The binder covered a surface made mostly of loops on its target, a MaoC domain-containing protein dehydratase. Leucine, phenylalanine, tryptophan and proline side chains made one side of this surface hydrophobic, while the other was polar and charged.

Target sequence: MRECFEDIEVGDEQSFGSRDVTREEILEFAERYDPQSFHTDEAAASESLFGGLIASGWHTASMTMRMLVENVFEDSAATGAVGVDELRWPNPVRPGDTLSVHTEVEGTEPWNEGLGLVRSRTTTLNQDDEVVLSMVGLSLYERRDAA

Starting minibinder, 85 residues: GRGIRESQQDVLDKKASNERKFEKFKRLAKEAREAGDKEAAAKAEQRKENAAVNVNMSEHMFKLASKWVASGGKDADFQPPDFAL

A model of the two together, with the target as the first chain:
Amino acid sequence: MRECFEDIEVGDEQSFGSRDVTREEILEFAERYDPQSFHTDEAAASESLFGGLIASGWHTASMTMRMLVENVFEDSAATGAVGVDELRWPNPVRPGDTLSVHTEVEGTEPWNEGLGLVRSRTTTLNQDDEVVLSMVGLSLYERRDAA
Amino acid sequence: GRGIRESQQDVLDKKASNERKFEKFKRLAKEAREAGDKEAAAKAEQRKENAAVNVNMSEHMFKLASKWVASGGKDADFQPPDFAL
Repeated sequence: MRECFEDIEVGDEQSFGSRDVTREEILEFAERYDPQSFHTDEAAASESLFGGLIASGWHTASMTMRMLVENVFEDSAATGAVGVDELRWPNPVRPGDTLSVHTEVEGTEPWNEGLGLVRSRTTTLNQDDEVVLSMVGLSLYERRDAA
Repeated sequence: GRGIRESQQDVLDKKASNERKFEKFKRLAKEAREAGDKEAAAKAEQRKENAAVNVNMSEHMFKLASKWVASGGKDADFQPPDFAL
């Protein structure tokens, strides 16, 4: 049942998660990790390009990672990552949004004798199906005994 | 992979969508309050506020897109700022 590299095919896709984003957590994350005014100060955010408070993109990525762990990595042979490609935040995340994640495998290739690399297009969506994060996750999975 | 691209018309379409959402959630908030459903009313009110903020953001984006076109950029090639930073 443990999903190893050989069990993963290009075109595999999943949708999962349902995470409500609160104003309080937006402020708490930003005060600690990304204290730009449009993430921490309602008046400044209202006057900014963003028109109002938005979550830090790094907060959105962190919430995405939690949903990935719970729904993709926890019951698999995933054993690390080598990075992400094409990380973008096309639309803001605001207080009261509900987030979910869609993944699609775009590529697989051997990495070494014990590991394979899986490239997964990861998109995080809000309640209106607007993309708030897009990236290509570069994950390492254990290979089933190849020899 | 390039950044997200939005024409002036795409920006105006987003604005109009959020104007419609504002009216929708204004109505739903009122209905929830009249029904005594405080949780639904608070949720609808937040969604209404977000729609108003999104209209404001689209107005800012339209100004940026207009400056891009005025400076000789092709309208379809405008890249709005990412919302991470």

The binder's second helix ran from target Gln127, past Arg94, to Leu49. Its first helix reached target Asn91, Asp128 and Glu130, and its C-terminal tail lay beside target Trp58 and Trp89. Every structure here, and every gain, loss or tie, was computed rather than measured. Each trial edited the best design so far, called the reference.

## Trial 1: R47F+N50Y

Against the target, the R47F+N50Y variant was predicted to perform worse than the reference. On the binder's second helix, Arg47 had hydrogen-bonded to the backbone of target Gly96, and Asn50 to that of target Pro95. Aromatic rings may have been poor substitutes for these polar groups, but the variant could not be placed reliably.

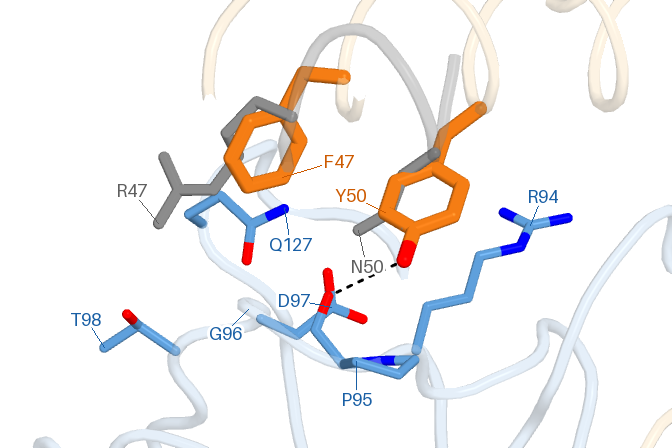
R47F+N50Y, with old side chains in gray, new ones in orange, and target residues including Arg94, Pro95, Gly96 and Gln127 in blue. Dashes in these pictures mark polar contacts in a single prediction; some don't hold up in repeat predictions, and the text doesn't count them.

## Trial 2: R47S+N54G

The computed effect of R47S+N54G was strongly unfavorable for binding. Binder Arg47 had rested against target Gln127, and binder Asn54 had hydrogen-bonded to target Arg94. No trustworthy pose emerged. Glycine offers arginine no side-chain partner and tends to loosen a helix, which may have mattered, although the edits were not separated.

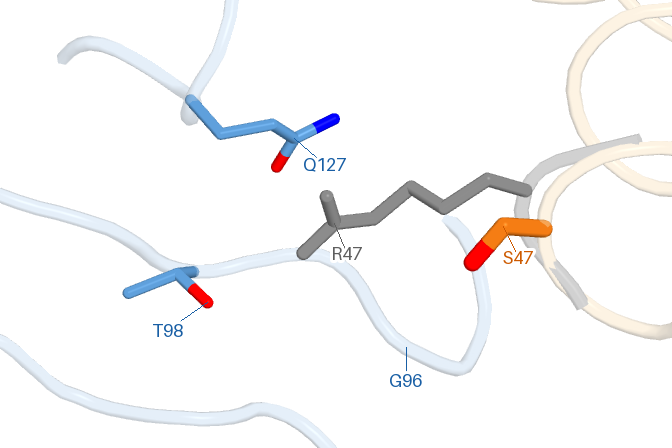
R47S near target Gly96, Thr98 and Gln127, with the variant laid onto the reference pose.

## Trial 3: N50M+F83Y

Here N50M+F83Y was examined, and predicted binding was greatly diminished. In the binder's tail, Phe83 had nestled among target Phe50, Pro90, Asn91 and Pro92. A hydroxyl may be unwelcome in that largely nonpolar site, and methionine lacks the hydrogen-bonding amide of binder Asn50. With the new pose uncertain, either edit could have been responsible.

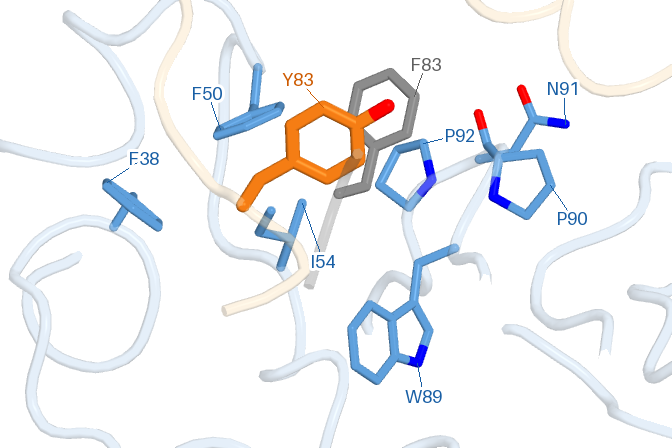
F83Y among target Phe38, Phe50, Ile54 and Trp89 through Pro92.

## Trial 4: N50D+F83G

With N50D+F83G, the binder was expected to bind far more weakly than the reference. The model settled on no dependable arrangement. Glycine removed the ring of binder Phe83, while aspartate, unlike binder Asn50, cannot donate a side-chain hydrogen bond to the target backbone. Both were plausible costs.

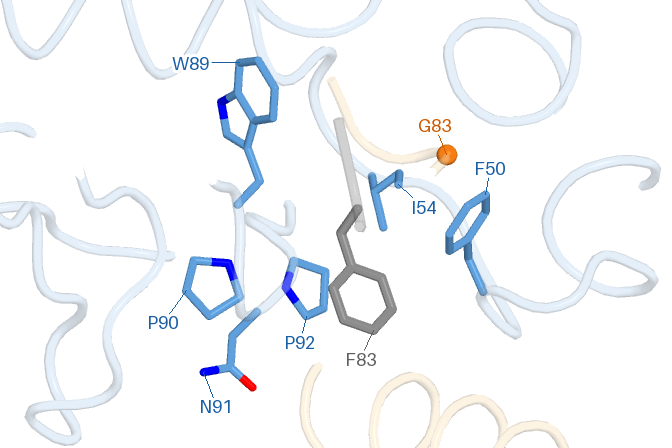
F83G near target Phe50, Ile54 and Trp89 through Pro92, with the variant laid onto the reference pose.

## Trial 5: N50R+H60N

The N50R+H60N variant, set against the reference, was a weaker binder in the prediction. Binder Asn50 had lain against target Arg94, and binder His60, farther along the helix, against target Leu49. A long cation might fit awkwardly beside that arginine, but the new contacts were too uncertain to assign blame.

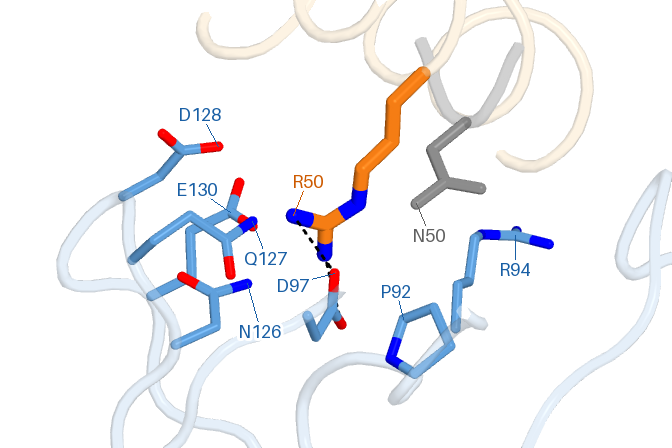
N50R with target residues including Pro92, Arg94, Asp97 and Asp128.

## Trial 6: Q46K+F83V

Against the target, Q46K+F83V was modelled as performing far worse than the reference. Binder Gln46 had hydrogen-bonded to target Arg23, which lysine could repel. Valine kept binder position 83 hydrophobic but offered much less surface than a ring. No reliable pose confirmed either explanation, and the starting design remained the reference.

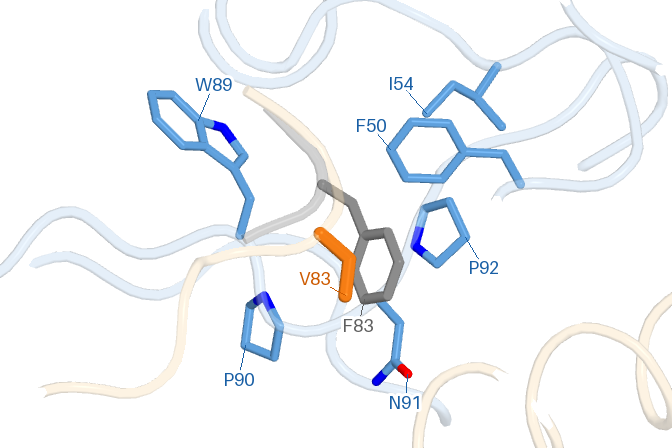
F83V beside target Phe50, Ile54 and Trp89 through Pro92.

## Trial 7: H60N+A84G

The predicted effect of H60N+A84G was favorable for binding. Binder Asn60 preserved histidine's contact with target Leu49 and added a hydrogen bond to its backbone, a job well suited to a small amide. In the tail, Gly84 gave up alanine's contact with target Trp89 but kept the backbone bond to target Gly57, and binder Phe83 now leaned on that tryptophan. Either edit may have helped, and both were carried forward.

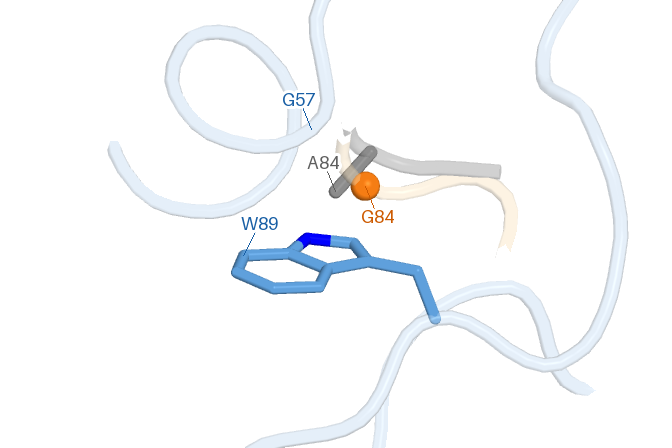
A84G beside target Gly57 and Trp89.

## Trial 8: N56K+S58Y

Next N56K+S58Y was examined, and computed binding was enhanced. On the second helix, Asn56 had only grazed target Gly51, whereas the longer lysine lay against it and hydrogen-bonded to target Ser46. Binder Tyr58 brushed target Asn91, where serine had made no lasting contact. Elsewhere, binder Asn60 gained a bond to the backbone of target Ser48, and binder Leu85 met target Phe38 and Phe50. The wider coverage probably helped, and both edits entered the reference.

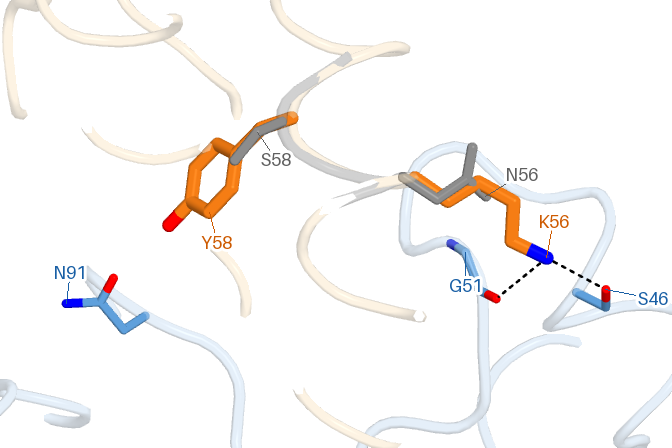
N56K+S58Y with target Ser46, Gly51 and Asn91.

## Trial 9: D82E+F83W

With D82E+F83W, the binder was predicted to bind about as strongly as the reference. Binder Trp83 lost phenylalanine's packing and backbone bond, merely skimming target Gln36 and Trp89. Binder Glu82, however, pressed against target Arg88 and Trp89, which aspartate had hardly reached, and bonded to the latter's backbone. Gains and losses may have cancelled, and neither edit was kept.

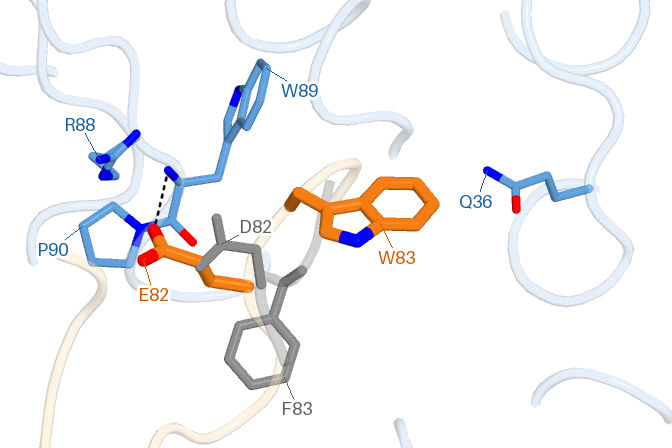
D82E+F83W near target Gln36, Arg88, Trp89 and Pro90, with the old binder laid onto the new pose.

## Trial 10: N50R+K56N

Set against the reference, N50R+K56N was computed to be a weaker binder. Binder Arg50 traded asparagine's contacts with target Arg94 and Pro95 for a salt bridge to target Asp97 and a bond to the backbone of target Pro92. Restoring binder Asn56 removed the bond to target Ser46, and binder Asn60 let go of target Ser48. The new salt bridge apparently did not repay these losses.

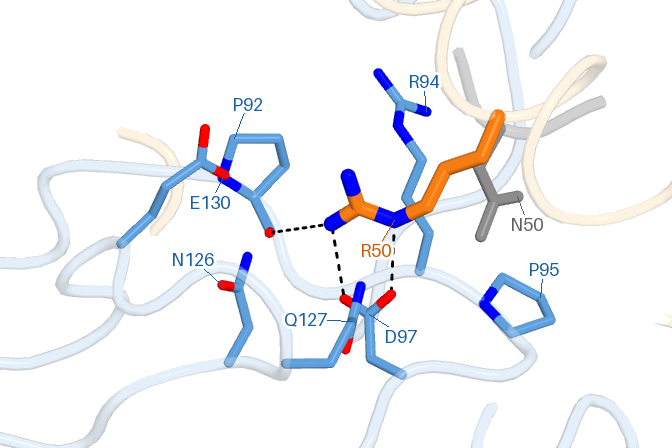
N50R with target residues including Pro92, Arg94, Pro95 and Asp97.

## Trial 11: R47Q+D82W

Against the target, R47Q+D82W was expected to perform on par with the reference. Binder Gln47 retained arginine's contacts and added hydrogen bonds to target Asp97 and Gln127. Binder Trp82 lay more fully on target Arg88 and Trp89 than aspartate had. The contacts did not explain why no gain followed, and the reference stood.

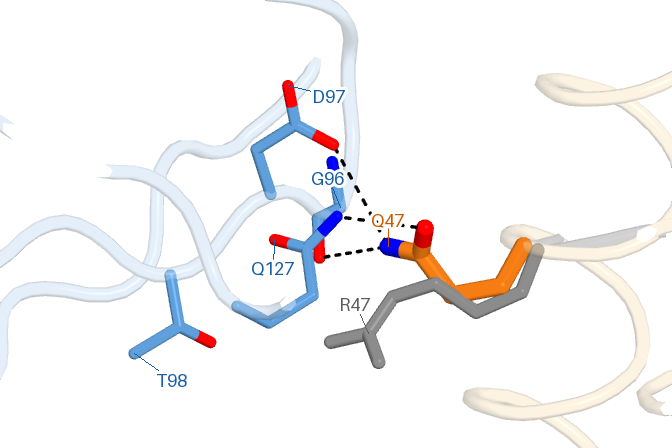
R47Q beside target Gly96, Asp97, Thr98 and Gln127.

## Trial 12: E6M+M61I

The modelled effect of E6M+M61I was strongly favorable for binding. On the second helix, Met61 had made only glancing contact with target Leu49 in the reference, whereas isoleucine sat against it, perhaps because a branched, less flexible side chain fitted better. Binder position 6, in the N-terminal loop, had no persistent target contact before or after.

Binder Lys14 also gained a bond to target Asn91, and the tail's contacts shifted, with the Gly84 backbone bonding to target His39 and binder Leu85 leaving target Phe38 for Trp58. The credit could not be divided, and both edits were carried forward.

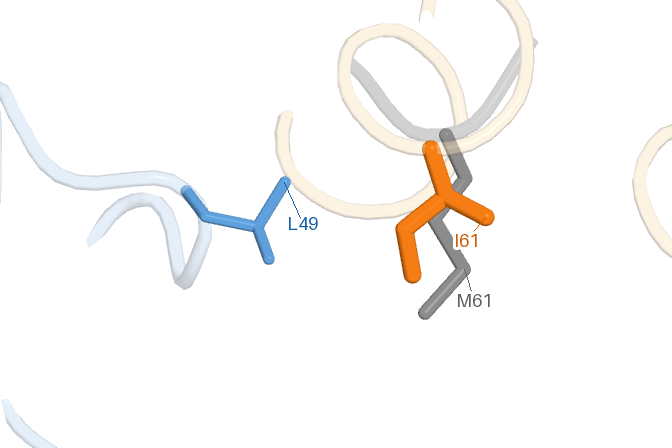
M61I beside target Leu49.

## Trial 13: D82F+L85F

When D82F+L85F was examined, predicted binding was diminished. In the current reference, binder Asp82 formed a salt bridge with target Arg88 and bonded to the backbone of target Trp89, and phenylalanine did neither. Binder Phe85 made a backbone bond to target His39 but lost leucine's packing against target Trp58 and Trp89. Binder Phe83 and Gly84 also lost backbone bonds, suggesting a less well seated tail.

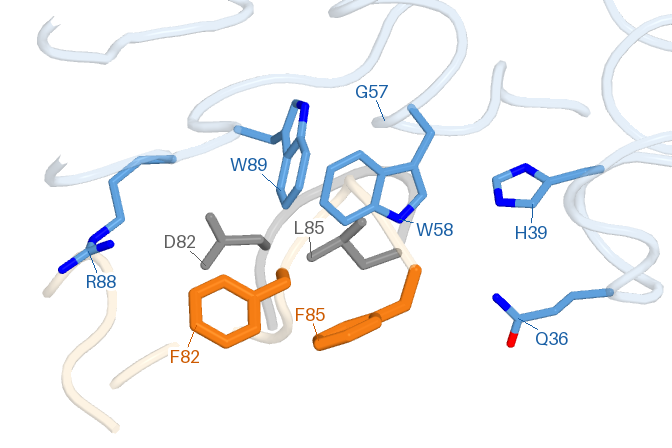
D82F+L85F with target residues including His39, Trp58, Arg88 and Trp89.

## Trial 14: Y58N+L85M

With Y58N+L85M, the binder was computed to bind more weakly than the reference. Binder Asn58 lost tyrosine's light touch on target Asn91 and Pro92. Binder Met85 lay against target Phe38 instead of the tryptophans, and took over from binder Gly84 the backbone bond to target His39. Leucine's shape may therefore have mattered beyond its hydrophobicity.

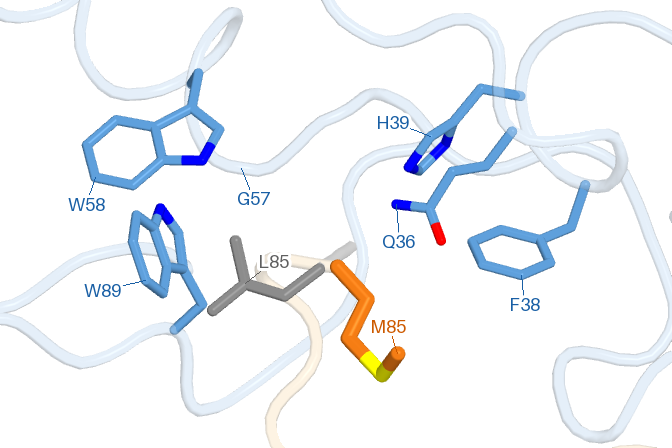
L85M with target residues including Phe38, His39, Trp58 and Trp89.

## Trial 15: R47E+N54D

The R47E+N54D variant, set against the reference, was a roughly equivalent binder in the prediction. Binder Asp54 turned a hydrogen bond with target Arg94 into a salt bridge. Binder Glu47 lost arginine's contacts with target Thr98 and Gln127 and sat near the like charge of target Asp128, while binder Lys21 lost its bridge to target Glu130. Attraction plausibly offset repulsion, and the reference was unchanged.

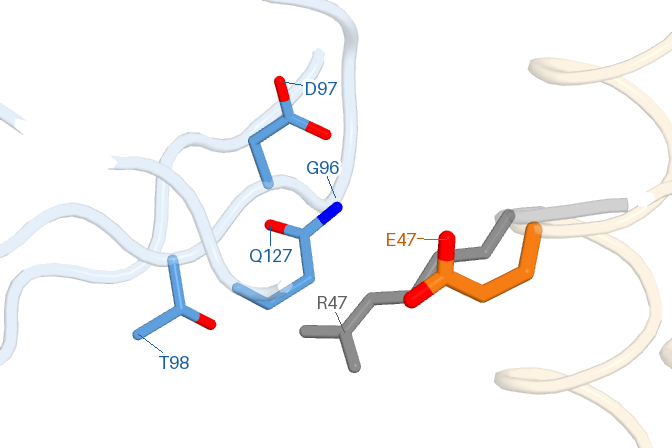
R47E beside target Gly96, Asp97, Thr98 and Gln127.

## Trial 16: I61K+L85F

Against the target, I61K+L85F was predicted to perform far worse than the reference. Binder Lys61 abandoned isoleucine's contact with target Leu49, a poor partner for a charge. Binder Phe85 this time stayed on target Trp58 and Trp89 and made a backbone bond to target Gln36, but binder Lys14 and Gly84 lost their bonds to target Asn91 and His39. The lysine was a likely contributor, though it was never tested alone.

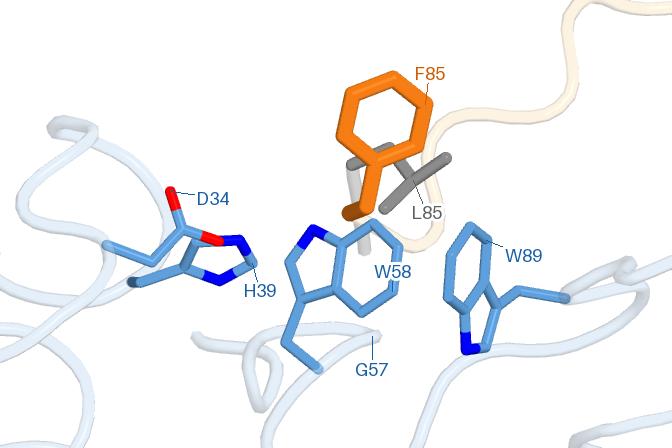
L85F with target Asp34, His39, Gly57, Trp58 and Trp89.

## The final design and its target

The best design came from trial 12 and carried E6M+N56K+S58Y+H60N+M61I+A84G. Its predicted binding was far better than that of the start, and its interface was modelled with confidence.

Final sequence: GRGIRMSQQDVLDKKASNERKFEKFKRLAKEAREAGDKEAAAKAEQRKENAAVNVKMYENIFKLASKWVASGGKDADFQPPDFGL

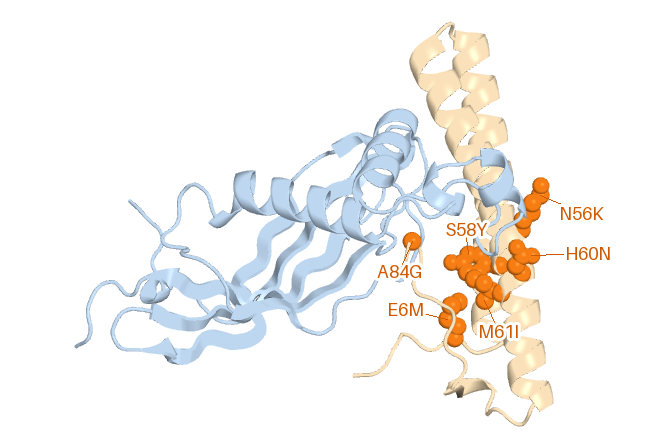
The whole final complex, with the target in pale blue, the binder in pale orange and side chains that differ from the start as orange spheres.

Because all edits came in pairs, the preferences at single positions remained inferences. Around target Leu49, the predictions favored hydrophobic packing from binder Ile61 and Leu64, edged by a small amide at 60, with Lys56 and Tyr58 nearby. Binder Val53 and Met57, never varied, covered the middle of the site. On the polar side, they favored asparagine at binder position 50 and a hydrogen-bonding or acidic partner for target Arg94 at binder position 54, while binder position 47 tolerated several long polar side chains.

In the binder's tail, the predictions favored aspartate at 82, phenylalanine at 83, glycine at 84 and leucine at 85, combining backbone hydrogen bonds with packing against the target's aromatic rings and prolines. The binder changes they argued against were replacing Asn50 or Leu85, glycine at 54, lysine at 61, and a small residue or tyrosine at 83.